# Side-chain swaps in a minibinder against a DUF3828 protein

A loop tyrosine, flanked by a glutamate and an aspartate, is the landmark of this site on a DUF3828 domain-containing protein from Cytophagales. The surrounding surface is mostly loop, mixing polar side chains with prolines and leucines.

Target sequence: MKTRIRFNQTVLMVLLQFVLLSTTALAHTTPNESADARQAVVDFLHWYKANLLSISKIYLVDQKPGKPYAVNFKHTERYLSSLKSSQLLTDSYLAEWRTYFKQRQEGFQLSPQNEGPPTGFEYDLVMLSQDVDAQMDSLKTLKIRSVKVNGNRATVKFFLLEDYEFRLIKINNRWLINEILNLSAE

Starting minibinder, 90 residues: MRRRRRLTERERGRNERLYEIYLKLKEKLMEKTDDDDIMEEFQQIFWGIVAGSALQKEQLKELYRLLKEVLGDDPEFESIFEEVWRVVLE

Predicted starting complex, target first:
């Protein structure tokens, strides 16, 4: 028997105990980090369900009869401010939508539209879906498929009538949603 | 990602059916009113319904009230609106 197994063997036994407590967290995800990232997604979906009615009243595109469509930038800022109030979305997520709204306005100016569903606004912009009402009504059927944590970043994949990938960043010890992908709409 | 999303075949088909109904309602509205505020409200509500927003059920009720006030005595109104309801909520 190696009686000279000093600090390293004792540390190995203690680390094995820590590894057993932490292995699910360190090998693929930590239990606390994975659960926290998952919970941020669940909390956001519940928040979105609770606030969707008021958010949906914010018209983003002016649709005056006989006139070309135009993005209403007062209303797009109100829309982004409402989303920001969830405290579950990054400023980067909101900034990418702000850029998108500017691009859509340029699109309306270059190729005017005065009828039909406004191009680029033909679905709920958060869930990227034409069925967001049904999705929120079915929220108790939410099925988490995977949670992967790598440092301060996480990916949560789930099914809610369609398949989604939410990409999260940990900022100030809080998991925030940075990207939303509707995998069924790709 | 560019925040763009392609419509599925199902969504495209539903949008096409709803657009045909929209044109029928628009023609009837134009026969009854020149009010730009009514036409703007009609378009905003209708395309909001097509986009599948969470207001969809509320917007269907708002659409009905708007259209009933202008087209309530049109014999085809109720059947056309039932078609909207069916296509949206099927």
């Amino acid at each position: 028997m190696k009686t000279r197994i000093r600090f390293n063997q004792t540390v190995l036994m203690v680390l094995l105990q820590f590894v057993l407590l932490s292995t699910t967290a360190l090998a693929h995800t930590t239990p606390n980090e994975s659960a926290d990232a998952r919970q941020a997604v669940v909390d956001f979906l519940h928040w979105y369900k609770a606030n969707l009615l008021s958010i949906s009243k914010i018209y983003l595109v002016d649709q005056k009869p006989g006139k070309p469509y135009a993005v209403n930038f007062k209303h797009t800022e109100r829309y982004l401010s409402s989303l920001k109030s969830s405290q579950l979305l990054t400023d980067s997520y909101l900034a990418e939508w702000r850029t998108y709204f500017k691009q859509r306005q340029e699109g309306f100016q270059l190729s005017p539209q005065n009828e039909g569903p406004p191009t680029g606004f033909e679905y709920d912009l958060v869930m990227l879906s034409q069925d967001v009402d049904a999705q929120m009504d079915s929220l108790k059927t939410l099925k988490i498929r995977s949670v992967k944590v790598n440092g301060n970043r996480a990916t949560v994949k789930f099914f809610l009538l369609e398949d989604y990938e939410f990409r999260l960043i940990k900022i100030n010890n809080r998991w925030l949603i940075n990207e939303i992908l509707n995998l069924s709409a790709e | 990602m560019r925040r763009r999303r392609r419509l599925t075949e199902r969504e495209r088909g539903r949008n096409e059916r709803l657009y045909e109904i929209y044109l029928k309602l628009k023609e009837k509205l134009m026969e009854k009113t020149d009010d730009d505020d009514i036409m703007e409200e009609f378009q905003q509500i209708f395309w909001g319904i097509v986009a599948g927003s969470a207001l969809q059920k509320e917007q269907l009720k708002e659409l009905y009230r708007l259209l009933k006030e202008v087209l309530g005595d049109d014999p085809e109104f109720e059947s056309i609106f039932e078609e909207v309801w069916r296509v949206v909520l099927e």

Every structure and every effect on binding described here is computed, not measured.

At the outset, binder Arg5 lies against that tyrosine, target Tyr123. The binder's first helix meets target Glu115 and Gln130, its second spans the target loops around Gln63 and Pro117, and the following loop reaches the target helix bearing Leu52 and Leu53. Each variant is built on, and compared with, the baseline, meaning the best design so far.

1. R2L leaves the modelled interaction about as strong as before. Binder Arg2 has no consistent partner, whereas leucine rests against target Glu96, Trp97 and Tyr100. A nonpolar side chain suits these aromatic rings, but the added contact brings no evident benefit, and the swap is dropped.

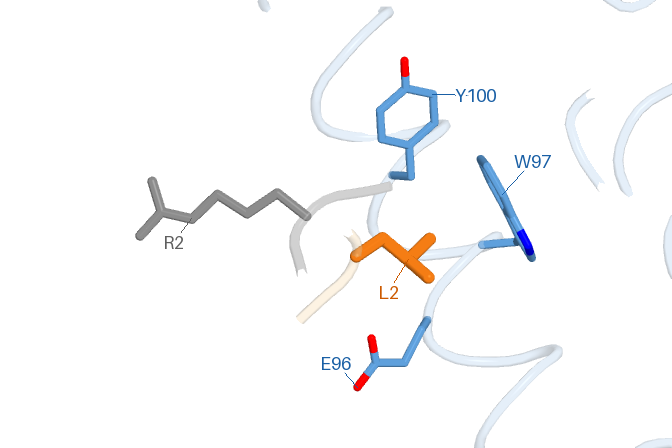
R2L beside target Glu96, Trp97 and Tyr100, with the old side chain gray, the new one orange and target residues blue. The close-ups each come from a single predicted structure, whose polar contacts are dashed; a bond that most other predictions lack is treated as absent in the text.

2. With M1L/Y22K, predicted binding is essentially unchanged. Binder position 1 hardly engages the target in either form. At binder position 22, ring packing against target Glu115 gives way to a salt bridge, while binder Tyr19 loses its hydrogen bond to the same glutamate. Gain and loss may cancel; neither swap is kept.

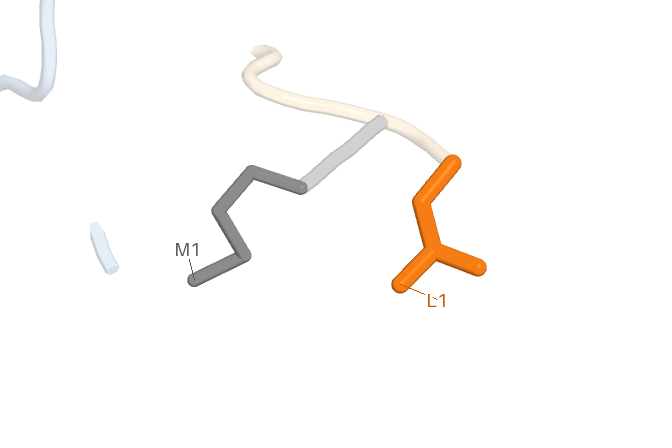
M1L, with the old binder overlaid on the new pose and no target residue near enough to draw.

3. The R3P variant is expected to bind about as well as the baseline, which stays. Proline retains contact with target Trp97 but gives up the arginine's salt bridge to target Glu96 and its packing with Tyr100, suggesting that these contribute little.

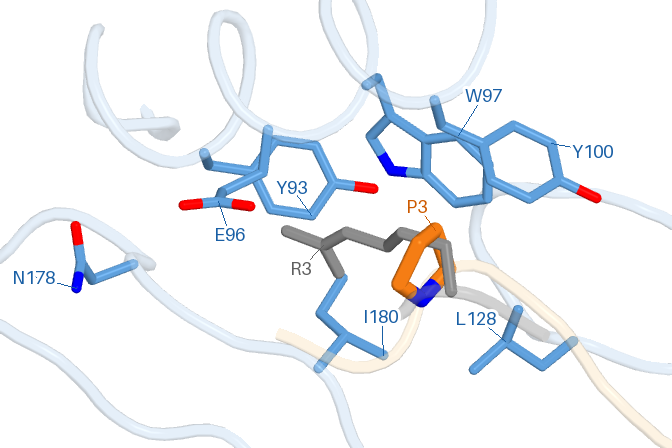
R3P among target residues including Glu96, Trp97 and Tyr100.

4. R5D/E40M makes no clear difference to the modelled interaction and is set aside. Binder Arg5 has hydrogen bonds to target Tyr123 and Leu128 and a salt bridge to Glu162; aspartate merely grazes Tyr123. Binder Met40 still lies against target Lys64, without the glutamate's salt bridge. Binder Gln56 gains contact with target Asp133, but the contacts do not explain why so many losses are tolerated.

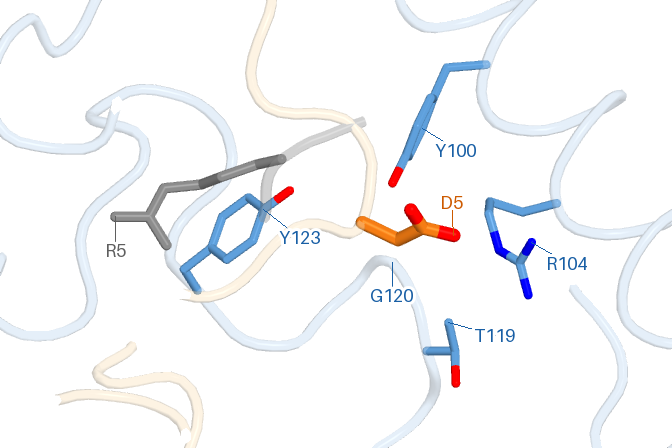
R5D near target Tyr100, Arg104 and Tyr123, with the old binder overlaid on the new pose.

5. R4K/L55P is expected to be a stronger binder, and it becomes the baseline. Binder position 4 only brushes the target, at Tyr100 before and Tyr123 after. Binder Leu55 touches target Leu53, Ser56 and Lys57, whereas proline settles against target Leu52 and Leu53. Nearby, binder Gly52 gains a main-chain hydrogen bond with target Val132, and binder Gln56 meets target Asp133. Proline plausibly stiffens the loop while offering the leucines a nonpolar ring, although neither swap is tested alone.

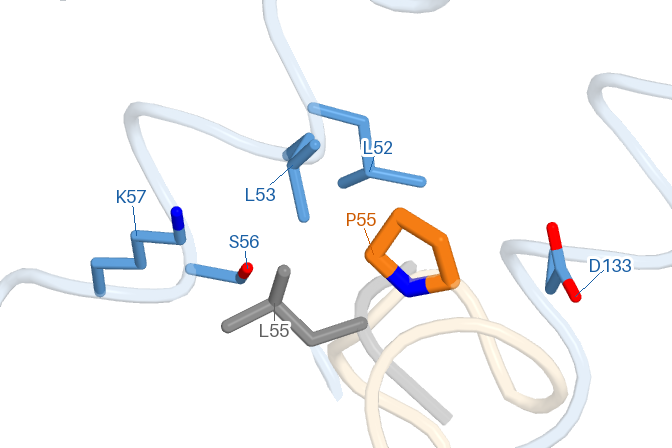
L55P with target Leu52, Leu53, Ser56, Lys57 and Asp133.

6. The modelled interaction holds level under R3I/Y19K, and the pair is not retained. Binder Ile3 lies against target Trp97 and Tyr100, trading the salt bridge to target Glu96 for more nonpolar contact. Binder Tyr19 only skims target Glu115 and Gly116 in this baseline, so probably little is lost when lysine finds no lasting partner.

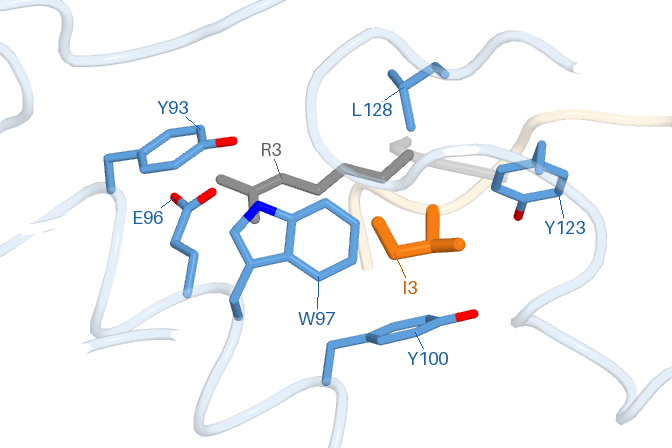
R3I with target residues including Glu96, Trp97 and Tyr100.

7. With E40Y, the modelled interaction gets weaker, so the binder keeps Glu40. Tyrosine preserves packing with target Gln63 and Lys64 and removes a like charge near target Asp62, but cannot form the salt bridge to Lys64. Salt bridges from binder Arg5 to target Glu162 and from binder Glu62 to target Lys57 also disappear. Since uncharged methionine is tolerated here in variant 4, albeit alongside another swap, the ring's bulk may matter more than the missing charge.

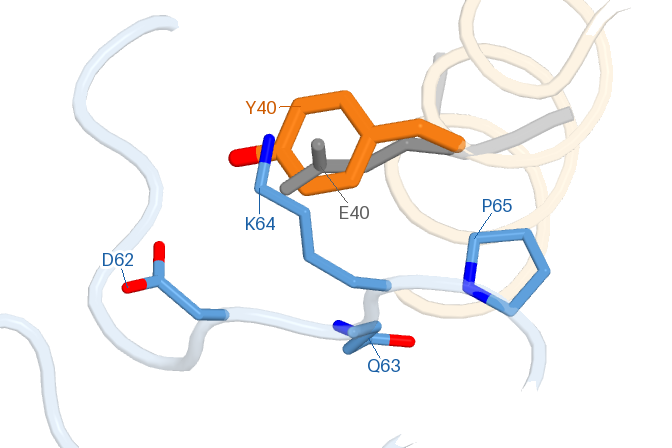
E40Y beside target Asp62, Gln63, Lys64 and Pro65.

8. Y22Q/P55G is predicted to be neither stronger nor weaker, and the baseline stands. Binder Gln22 loses the tyrosine's contact with target Glu115, and binder Lys26 its salt bridge there. Binder Gly55 gives up the packing on target Leu52 and Leu53, and the hydrogen bond to target Val132 goes too. New hydrogen bonds from the binder backbone may compensate: Gly55 to target Asp133, and Ala54 to target Ser56.

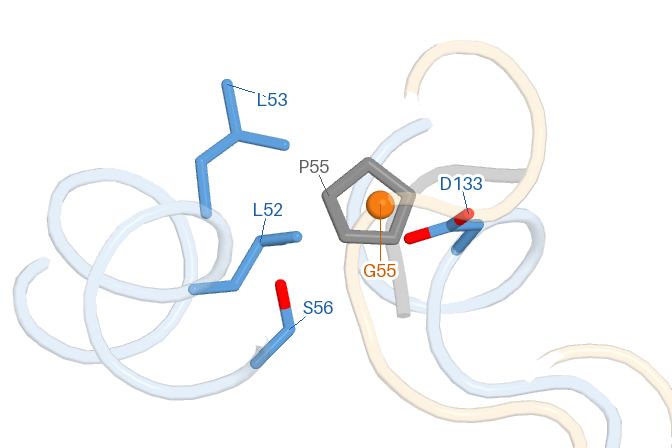
P55G with target Leu52, Leu53, Ser56 and Asp133.

9. After L7Y/D36E, expected binding is much the same, and neither swap carries forward. Binder Tyr7 leans on target Gln130, which leucine scarcely reaches, while binder Glu36 loses most of the aspartate's contact with target Pro65. The binder backbone also exchanges a hydrogen bond to target Tyr123 for one to target Ala185, apparently an even trade overall.

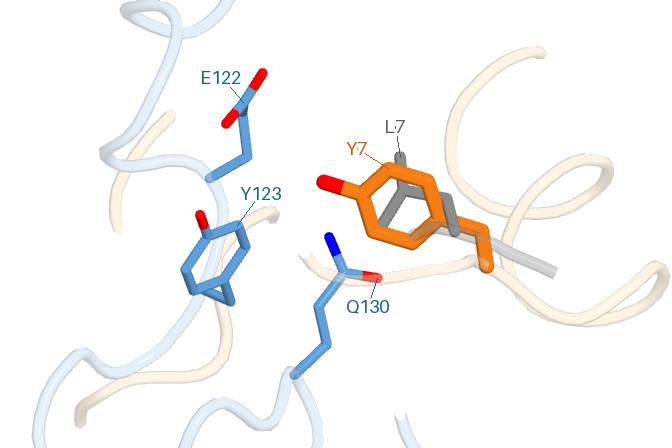
L7Y near target Glu122, Tyr123 and Gln130.

10. R2H/E62Q has no appreciable effect on predicted binding and is not adopted. Binder His2 touches target Leu181 and removes a positive charge from beside target Arg167. Binder Gln62, being neutral, loses the salt bridge to target Lys57. Relieved repulsion may offset lost attraction, or both may be minor.

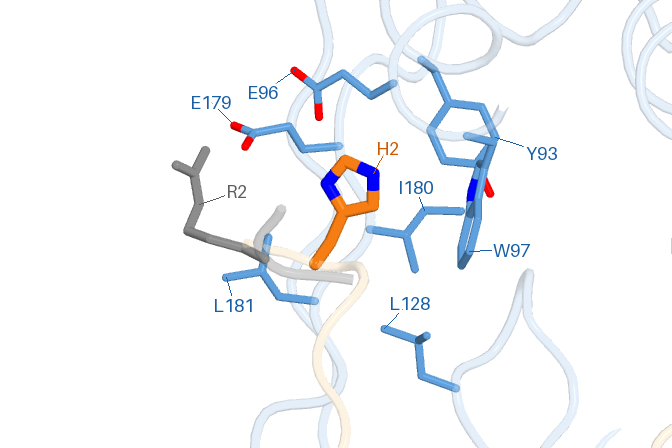
R2H near target residues including Trp97 and Leu181, with the old binder overlaid on the new pose.

11. For R3W/L7Q, the modelled interaction matches the baseline, which remains in place. Binder Trp3 contacts target Leu128 instead of Glu96 and Trp97, and binder Gln7 loses the leucine's faint contact with target Gln130. Binder position 3 appears indifferent to very different side chains.

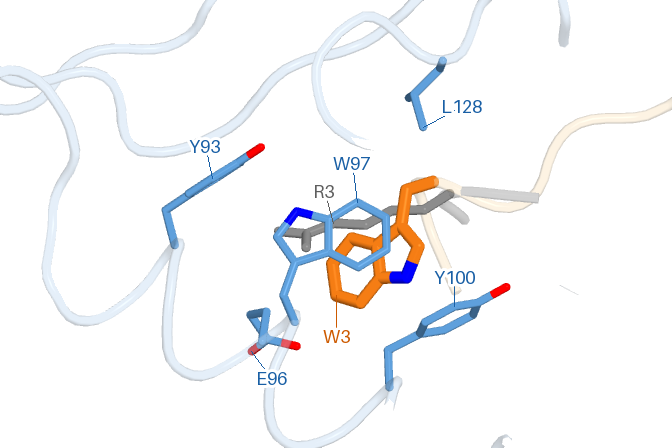
R3W with target residues including Glu96, Trp97 and Leu128.

12. With Q43N, the modelled interaction gets stronger, and this swap joins the baseline. Binder Gln43 makes only glancing contact with target Gln63 and Tyr69. Asparagine, one methylene shorter, forms a hydrogen bond to the backbone of target Gln63, probably because its amide is better placed and less mobile. The gain comes despite losing binder Trp47's hydrogen bond to target Gly116, packing on target Asp133 and the salt bridge to target Lys57.

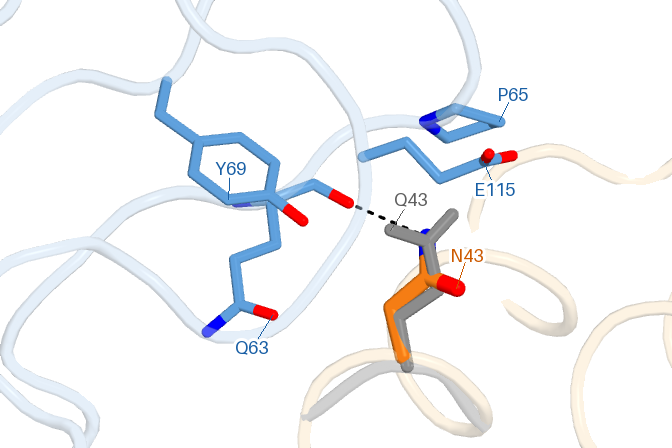
Q43N with target Gln63, Pro65, Tyr69 and Glu115.

13. E11Y/E40Y is expected to be a far weaker binder and is discarded. Binder Tyr11 extends the glutamate's contact with target Gln130 to Tyr123 and Ser129 and bonds to the Gln130 backbone, while binder Arg5 loses its packing and its salt bridge to target Glu162. Binder Tyr40 adds contact with target Tyr59 but forfeits the salt bridge to target Lys64 and a hydrogen bond to the Gln63 backbone. Variant 7 implicates E40Y; Tyr11 may add to the loss by displacing Arg5, but its share is not isolated.

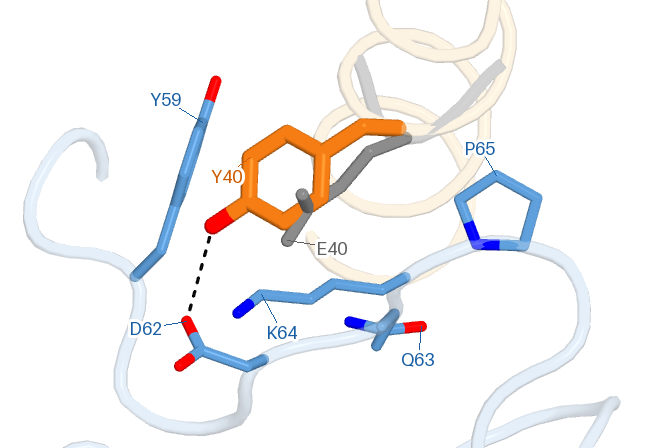
E40Y with target Tyr59, Asp62, Gln63, Lys64 and Pro65.

14. R3P, applied to the current baseline, leaves predicted binding about level and is not kept. Binder Arg3 now only brushes target Leu128, and proline is similarly marginal at target Tyr100 and Tyr123, so little seems to be at stake.

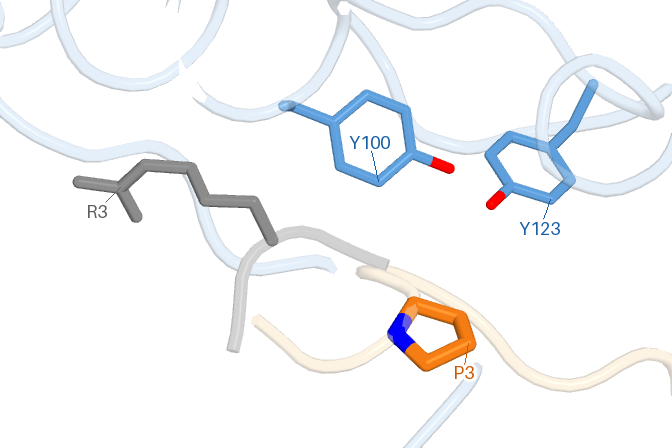
R3P near target Tyr100 and Tyr123, with the old binder overlaid on the new pose.

15. R10Y/K57N is expected to be a comparable binder, and the baseline is unchanged. Binder position 10 has no stable target partner before or after, and binder position 57 just grazes target Asp133 in both forms, which probably explains the indifference.

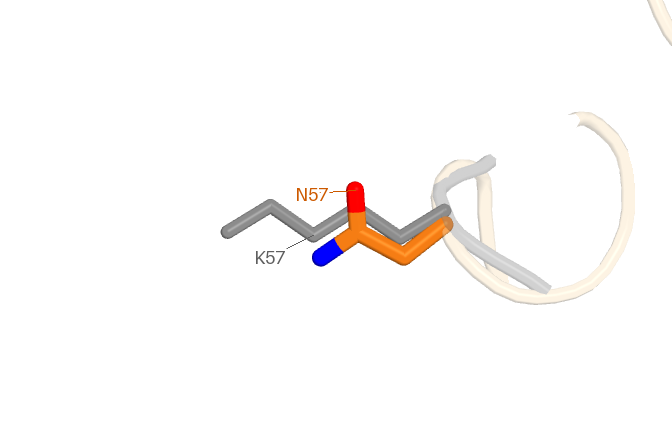
K57N, with no target residue near enough to draw.

The best design is variant 12, which carries R4K/Q43N/L55P and is expected to be a far stronger binder than the starting design. Its interface is predicted with confidence.

Final sequence: MRRKRRLTERERGRNERLYEIYLKLKEKLMEKTDDDDIMEEFNQIFWGIVAGSAPQKEQLKELYRLLKEVLGDDPEFESIFEEVWRVVLE

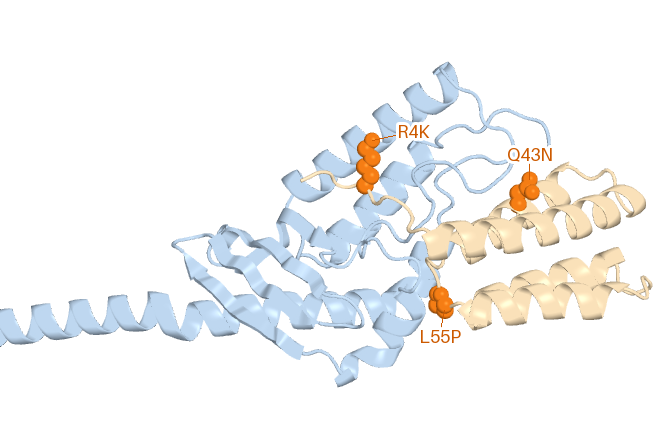
The final complex, with the target pale blue, the binder pale orange and side chains that differ from the start as orange spheres.

The predictions favor a binder that meets the target's Gln63 loop with well-placed polar groups: a short amide at binder position 43 for the target backbone, and glutamate at 40 beside target Lys64. They also favor lysine at binder position 4 together with proline at 55, which rests on target Leu52 and Leu53, although glycine at 55 is tolerated alongside Y22Q. Binder Gln44, hydrogen-bonded to the Gln63 loop, and binder Trp47, lying on target Gly116 and Pro117, look central but are never varied.

The main thing to avoid is tyrosine at binder position 40, especially combined with tyrosine at 11. Extra nonpolar contact at the binder's amino terminus brings no predicted gain, and several salt bridges prove dispensable. On this surface, the placement of a contact appears to matter more than simply adding contacts.